Scientist: How does a binder grip a surface where opposite charges sit beside greasy side chains? That is the problem at this site on a STAS/SEC14 domain-containing protein from Pontibacter.

The target is: MENPFDFIEFRLDADKKLLYGKWLRDVNNAEYQSGLKYTYELIKDNAITRWLQNSTHLSPRALEDQKWVAEDFGLMLTQSPIKYIATVVPANSLHYPVLLSLREKAYRIFGKTKFMEIFETEEEALAWLIPNMQFYRLPAKILVPNTNHTL

The starting minibinder is: SEENSEENEEELEEYLKRLSKYLSEDELKAVAKFFGENDSKEVLKALEKVLLLADVFKKNFPDASEEDMANFVKMMLAEDFAFIEQKKELKKLQ

Predicted complex (target, then binder):
């Protein structure tokens, strides 16, 4: 599995079963699918039920990625305990019609087996994911081990 | 259109047999026609995925009628075939 730490920042809260993933830049089709496949492995391996995806640096996904997420990634997620997915996008984003369409398609295929919501801030997303945690703080980011010994 | 092999045609026939519980004979003929007019491997991948999604749909909606299952399969095929045609049109513009 290719390691996507060049373009996704991950933070994991094992007690809350929460995975935080922030896309650090816009990505191409291959990077997008690779990043989500790695995200899926983290979700599965850590029994994650709550996922915050910060997509503020992504452009709206092209039709190929929309189809892949709704169908192939959706099938992968059925093998995990994920329940709540919060996606953060910029205000007045062209992401909204795409994300609403993806949610509708996911519910049409998989039923309401998981809940997907769209937010404009991480604070709003976290309040939805972890109710009654007004001042919740994300844990430290997961670091890629540095194999080069630098000075 | 893409050249079809005997192995791809055998795989197509297997998928058509499985699709026959959802699709009419005319609809199955339309799928076979689309296979002959497009990239055979992409069509076969789409057919396999639609059948997998149909199984998932039935699991999540166990009260789905035969008509509901047929409508789901037809909608997914239409989306996949439109996507395959869009990719083919983009290649022509290169």
């Amino acid at each position: 599995m290719e390691n996507p730490f060049d373009f996704i920042e991950f933070r994991l809260d094992a007690d809350k079963k929460l995975l935080y993933g922030k896309w650090l830049r816009d990505v191409n089709n291959a990077e997008y699918q690779s990043g989500l496949k790695y995200t899926y492995e983290l979700i599965k391996d850590n029994a994650i039920t709550r996922w915050l995806q910060n997509s503020t640096h992504l452009s709206p996904r092209a039709l190929e990625d929309q189809k892949w997420v709704a169908e192939d990634f959706g099938l992968m997620l059925t093998q995990s305990p994920i329940k709540y997915i919060a996606t953060v996008v910029p205000a007045n984003s062209l992401h909204y019609p795409v994300l609403l369409s993806l949610r509708e398609k996911a519910y049409r295929i998989f039923g309401k087996t998981k809940f997907m919501e769209i937010f404009e801030t991480e604070e709003e997303a976290l309040a939805w994911l972890i109710p009654n945690m007004q001042f919740y703080r994300l844990p430290a980011k997961i670091l890629v081990p540095n194999t080069n010994h630098t000075l | 259109s893409e050249e079809n092999s005997e192995e791809n045609e055998e795989e197509l026939e297997e998928y058509l047999k499985r699709l026959s519980k959802y699709l009419s004979e005319d609809e199955l003929k339309a799928v076979a026609k689309f296979f002959g007019e497009n990239d055979s491997k992409e069509v076969l991948k789409a057919l396999e995925k639609v059948l997998l999604l149909a199984d998932v749909f039935k699991k999540n909606f166990p009260d789905a009628s035969e008509e509901d299952m047929a409508n789901f399969v037809k909608m997914m095929l239409a989306e996949d075939f439109a996507f395959i045609e869009q990719k083919k049109e983009l290649k022509k513009l290169q």

Colleague: All structures and outcomes here are computed, not measured. The target's mostly helical site offers acidic Glu64, Glu71 and Asp72, basic Lys67, Lys105 and Arg108, and hydrophobic Leu63, Leu75, Ile109 and Phe110. The binder meets it mainly with helices 3 and 4.

Scientist: Does predicted binding rise after Lys49Leu with Met75Leu?

Colleague: No, it falls sharply. The binder's Lys49 forms salt bridges with the target's Glu71 and Asp72, and its Met75 rests against the target's Arg108. Leucine cannot pair with acids, but this candidate has no reliable pose and neither mutation is isolated.

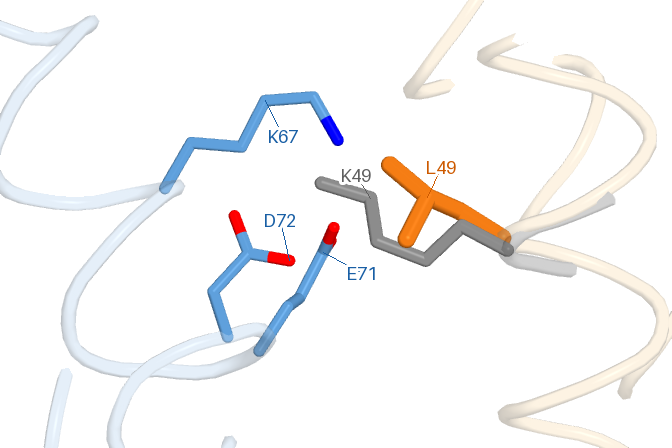
Lys49Leu overlaid on the earlier pose near Lys67, Glu71 and Asp72, with the old side chain gray, the new orange and target residues blue. Each close-up shows one of several predicted models, with close polar atoms joined by dashes; the discussion ignores those that don't recur across predictions.

Scientist: How does Lys49Ser with Met75Ile look?

Colleague: Very poor; predicted binding deteriorates greatly. Serine is polar but short and uncharged, an unlikely substitute for lysine's salt bridges. Isoleucine also replaces the flexible methionine beside the target's Arg108. No dependable pose emerges.

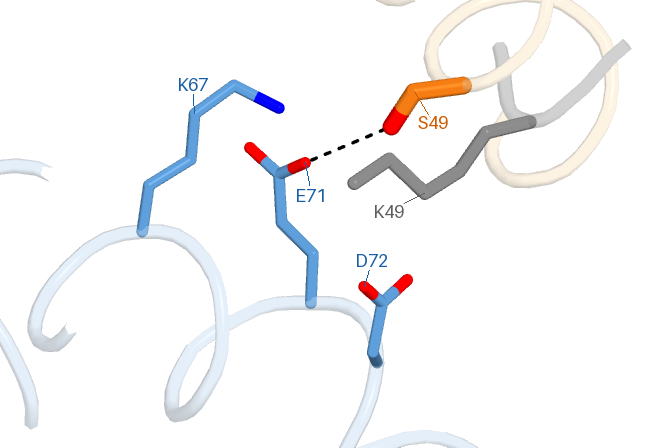
Lys49Ser with the target's Lys67, Glu71 and Asp72.

Scientist: Does Phe61His make a better or a worse binder?

Colleague: A better one, as predicted. In a binder loop, Phe61 lies against the target's Gly111. Histidine instead hydrogen-bonds to the backbone of the target's Arg108, which the binder's Phe57 now touches too. A polar ring plausibly suits exposed backbone better. This becomes the running best.

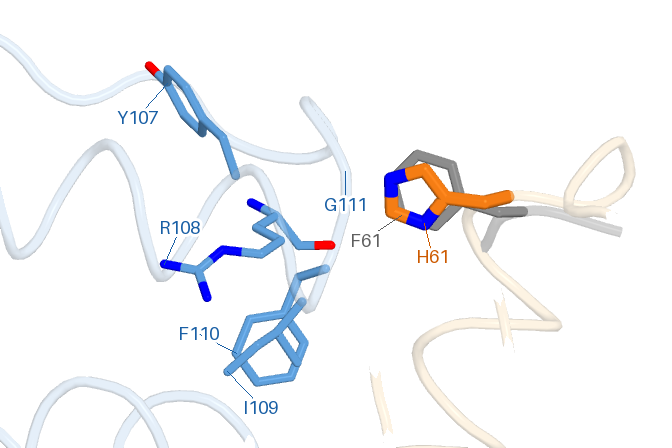
Phe61His with the target's Tyr107, Arg108, Ile109, Phe110 and Gly111.

Scientist: Is binding expected to rise after Lys49Leu with Gln86Phe?

Colleague: No, it drops steeply, and the pose is uncertain. Gln86, on binder helix 4, has no lasting target contact to lose, so suspicion falls on the missing Lys49 salt bridges, though the phenylalanine could contribute.

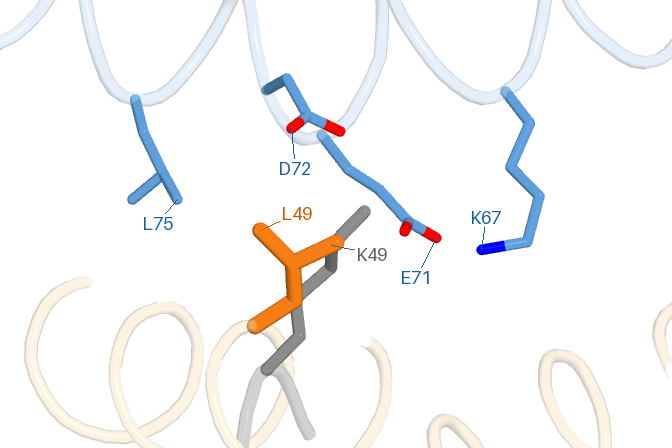
Lys49Leu with the target's Lys67, Glu71, Asp72 and Leu75.

Scientist: How does Lys49Ala look?

Colleague: Very poor, with much weaker predicted binding. Alanine only grazes the target's Glu71, and the salt bridges to Glu71 and Asp72 vanish. A new contact between the binder's Phe72 and the target's Arg108 doesn't compensate. This mutation isolates position 49, suggesting that lysine's charge and reach matter.

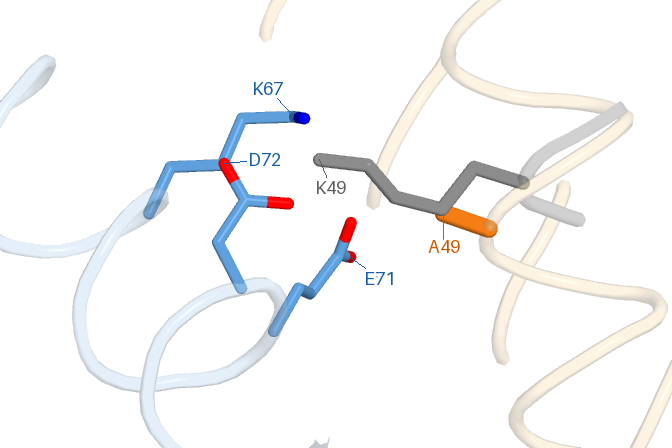
Lys49Ala with the target's Lys67, Glu71 and Asp72.

Scientist: Is the binder better or worse with Leu53Gln and Asp80Gly?

Colleague: Far worse in the prediction, with no trustworthy pose. Leu53 on helix 3 packs against the target's Glu71 and Leu75, while Asp80 on helix 4 pairs with the target's Lys67. Glutamine makes a greasy contact polar, and glycine removes a charge and may loosen the helix. Either could be responsible.

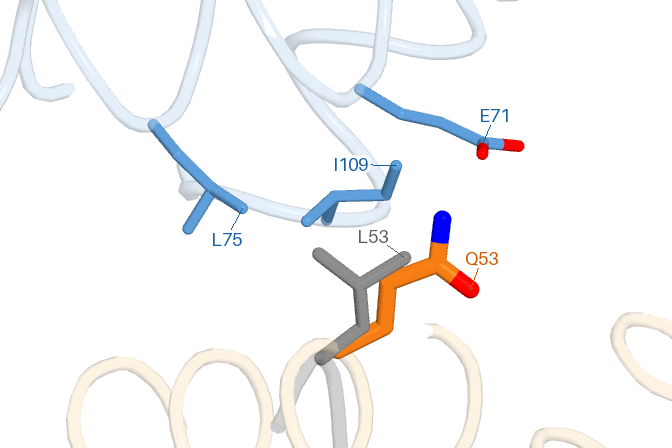
Leu53Gln overlaid on the earlier pose near the target's Glu71, Leu75 and Ile109.

Scientist: Does modelled binding rise after Lys49Ser with Met76Asp?

Colleague: No, it falls a long way, leaving the pose unresolved. The binder's Lys49 and Met76 both touch the target's Glu71 beforehand. Losing the lysine could explain the fall, so this says little about aspartate at 76.

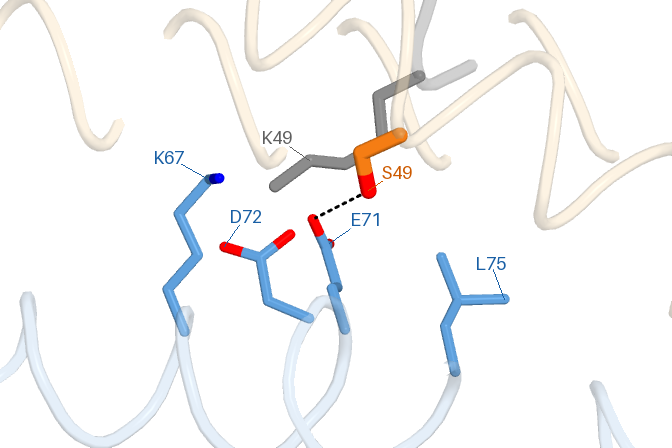
Lys49Ser with the target's Lys67, Glu71, Asp72 and Leu75.

Scientist: How does Leu90Gln look?

Colleague: Unremarkable, with predicted binding about the same. Neither residue at this helix 4 position keeps contact with the target. The binder's His61 loses its hydrogen bond to the target's Arg108, without evident cost. The running best keeps leucine.

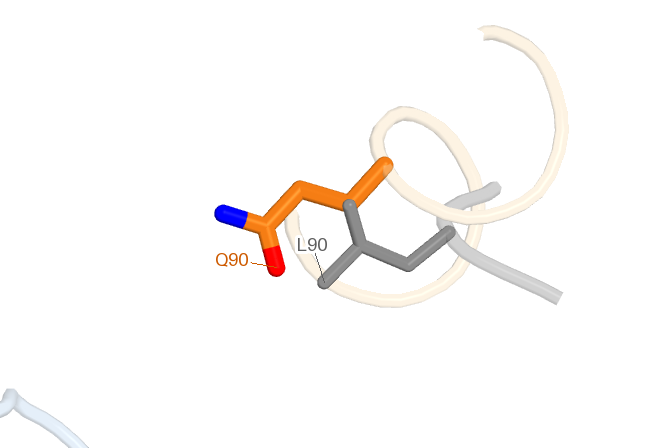
Leu90Gln, with no target residue close enough to draw.

Scientist: Does Ala46Ser make the binder better or worse?

Colleague: Neither; predicted binding stays comparable. This helix 3 position has no persistent target contact before or after, so the added hydroxyl apparently has nothing to engage. Alanine stays.

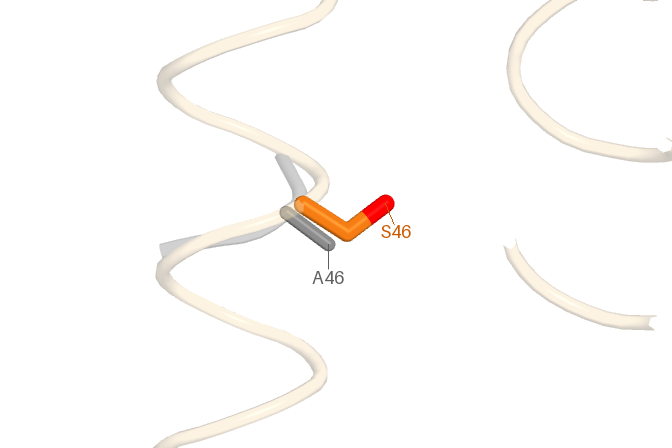
Ala46Ser, with no target residue close enough to draw.

Scientist: Does predicted binding rise after Glu42Asp with Met76Asp?

Colleague: Yes, it rises. On helix 4, Met76 only packs against the target's Glu71, whereas Asp76 makes a salt bridge and a backbone hydrogen bond with the target's Lys67, despite the like charge of Glu71 nearby. The binder's Val56 and Asn60 gain contacts with the target's Ile109, and its Glu79 packs against Lys67. Binder position 42 stays off the interface, making Asp76 the likelier cause, though it isn't isolated. Both mutations enter the running best.

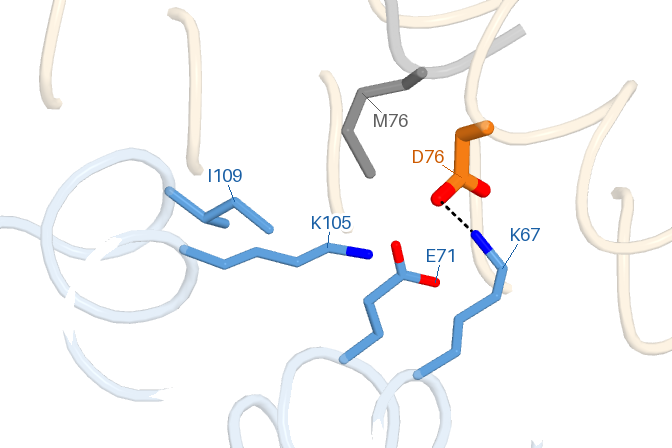
Met76Asp with the target's Lys67, Glu71, Lys105 and Ile109.

Scientist: How does Glu79Asp look?

Colleague: Very poor; modelled binding deteriorates sharply. Glu79 on helix 4 forms salt bridges with the target's Lys67 and Lys105. Aspartate still touches Lys67 but loses those pairings. The charge is identical, so being one carbon shorter is probably the trouble.

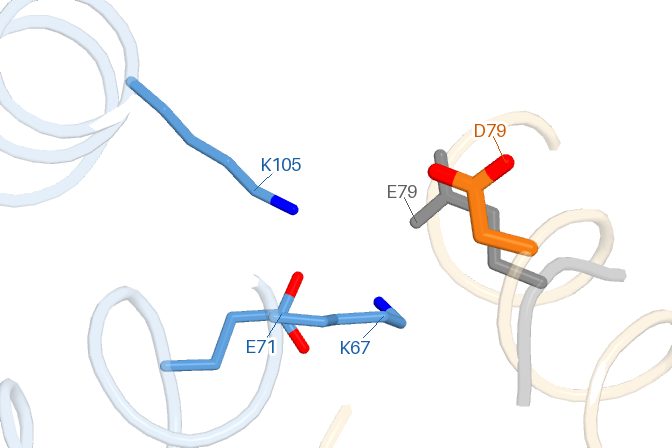
Glu79Asp with the target's Lys67, Glu71 and Lys105.

Scientist: Does Leu53Phe give a better or a worse binder?

Colleague: A much worse one, by prediction. The binder's Leu53 now nestles against the target's Glu71, Leu75 and Phe110; phenylalanine trades Phe110 for Ile109. The binder gains contacts with the target's Arg108, but loses the hydrogen bonds from Asn60 to Ile109 and from Asp76 to Lys67. The bulkier ring seems to shift the fit.

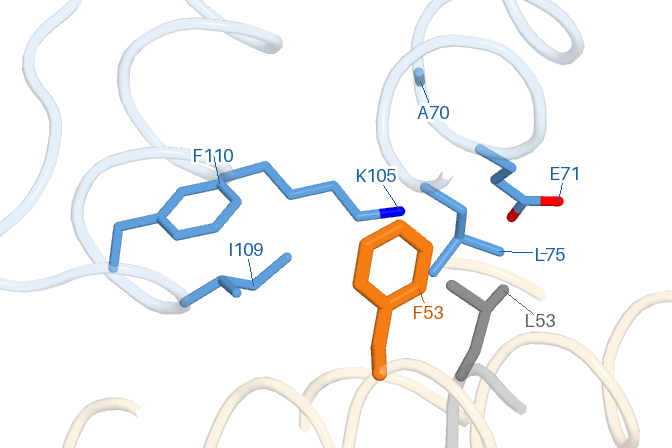
Leu53Phe with the target's Ala70, Glu71, Leu75, Lys105, Ile109 and Phe110.

Scientist: Is binding expected to rise after Leu53Phe with Lys87Met?

Colleague: No, it falls, though less than with Leu53Phe alone. The ring again trades Phe110 for Ile109, and the binder's Asn60 loses its bond to Ile109. On helix 4, Met87 touches the target's Glu64, where lysine has no stable contact, which may soften the loss.

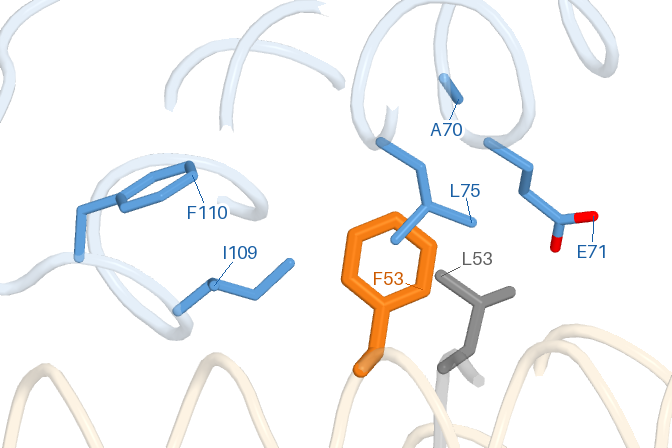
Leu53Phe with the target's Ala70, Glu71, Leu75, Ile109 and Phe110.

Scientist: How does Leu52Lys with Lys87Met look?

Colleague: Very poor, with a large predicted loss. Leu52 on helix 3 leans on the target's Leu75, while here neither Lys52 nor Met87 holds a target contact. The binder's Val56 and Asn60 let go of the target's Ile109, and Asp76 loses its backbone bond to Lys67. The blame can't be divided from this candidate.

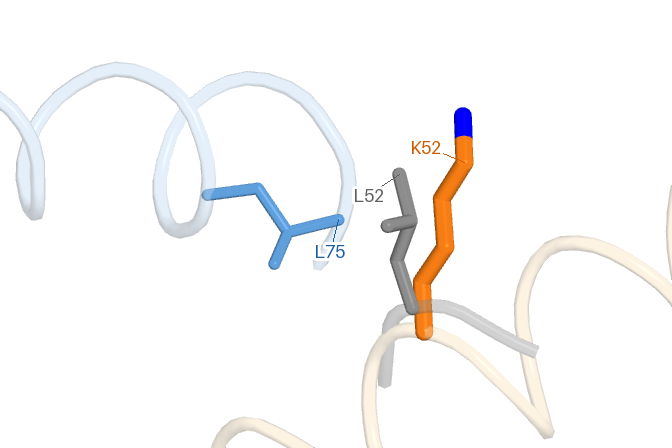
Leu52Lys with the target's Leu75.

Scientist: Is the binder better or worse with Lys49Ser and Phe72Met?

Colleague: Predicted to be far worse, with no convincing pose. Serine gives up lysine's pairing with the target's acids, and methionine replaces the helix 4 ring that rests on the target's Ile109. Losing Lys49 could suffice, so methionine's effect remains unknown.

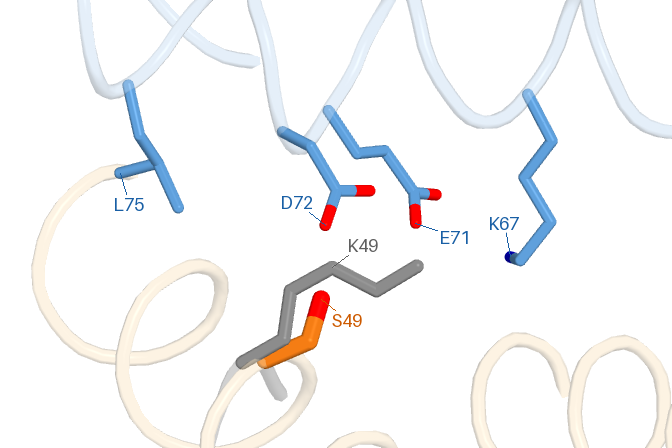
Lys49Ser overlaid on the earlier pose near the target's Lys67, Glu71, Asp72 and Leu75.

Scientist: Does computed binding rise after Leu53Phe with Leu90Gln?

Colleague: No, it drops heavily. Phenylalanine again swaps the target's Phe110 for Ile109, and the binder's Asp76 loses its salt bridge and hydrogen bond to the target's Lys67. Gln90 stays off the interface. Given each mutation's earlier result alone, the ring is the probable cause.

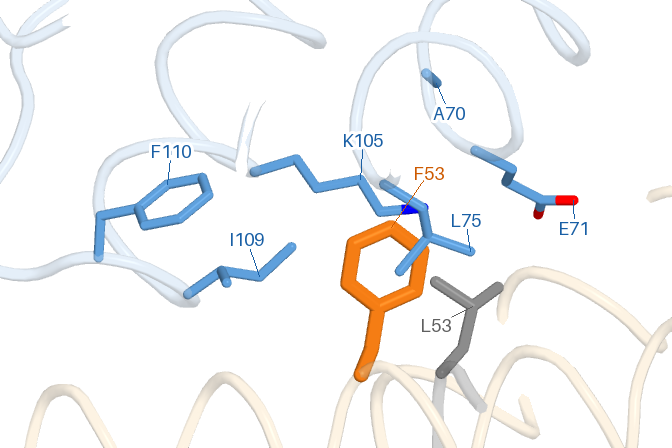
Leu53Phe with the target's Ala70, Glu71, Leu75, Lys105, Ile109 and Phe110.

Scientist: How does Asp68Glu look?

Colleague: Unremarkable; predicted binding is essentially unchanged. Neither acid at this helix 4 position engages the target steadily, so length presumably matters little here. Aspartate stays.

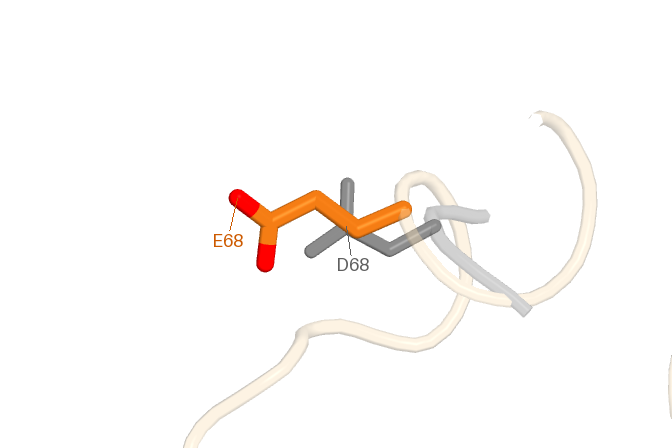
Asp68Glu, with no target residue close enough to draw.

Scientist: Does Leu52Lys make a better or a worse binder?

Colleague: Neither; it stays comparable in the prediction and isn't kept. Lysine touches the target's Leu75 as leucine does, probably through its hydrocarbon stem. The large loss alongside Lys87Met therefore seems to depend on that mutation or the combination, for reasons the contacts leave unclear.

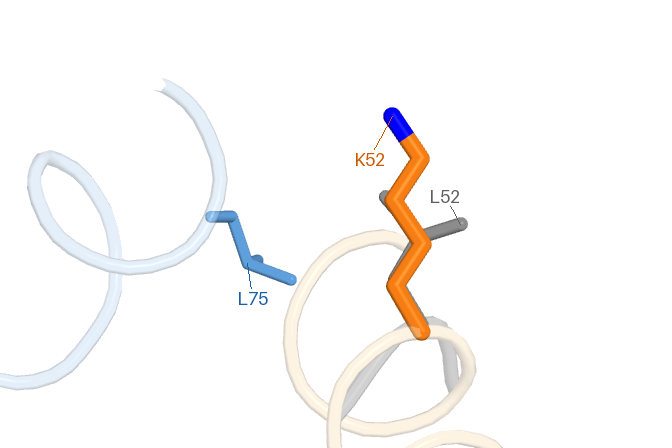
Leu52Lys with the target's Leu75.

Scientist: Which design comes out best overall?

Colleague: The one carrying Glu42Asp, Phe61His and Met76Asp. It is predicted to bind far better than the start, with a confidently modelled interface.

Its sequence is: SEENSEENEEELEEYLKRLSKYLSEDELKAVAKFFGENDSKDVLKALEKVLLLADVFKKNHPDASEEDMANFVKMDLAEDFAFIEQKKELKKLQ

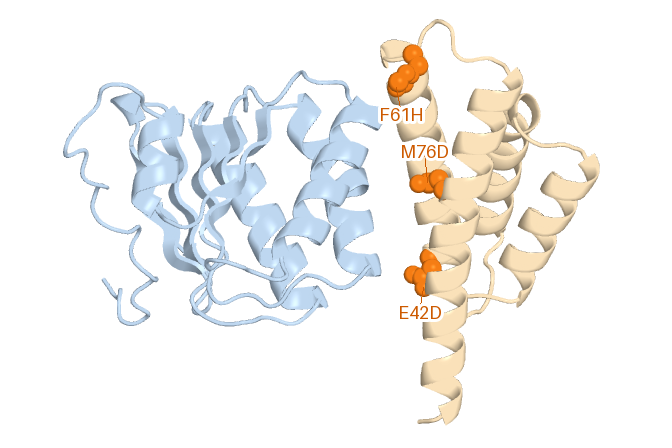
The final complex, with the target pale blue, the binder pale orange and side chains that differ from the start as orange spheres.

Scientist: What does this target want from a binder?

Colleague: The predictions favor well-placed charges around a snug hydrophobic contact. The binder's Lys49 supplies a long, positive side chain for the target's Glu71 and Asp72. Its acidic Asp76, Glu79 and Asp80 gather around the target's Lys67, with position 79 needing glutamate's length to pair with both Lys67 and Lys105.

Leucine at binder position 53 fits against the target's Leu75 and Phe110, while position 52 also tolerates lysine. The binder's Val56 and Phe72 cover the target's Ile109, and Phe83 lies against Leu63, Glu64 and Lys67, though none of these binder residues is varied alone. Polar Asn60 and His61 on the binder hydrogen-bond to the target's backbone from Arg108 to Phe110.

The predictions argue against removing Lys49, shortening Glu79, enlarging Leu53 to phenylalanine, or combining Leu52Lys with Lys87Met. They show little to gain from the mutations tried away from the interface at 46, 68 and 90.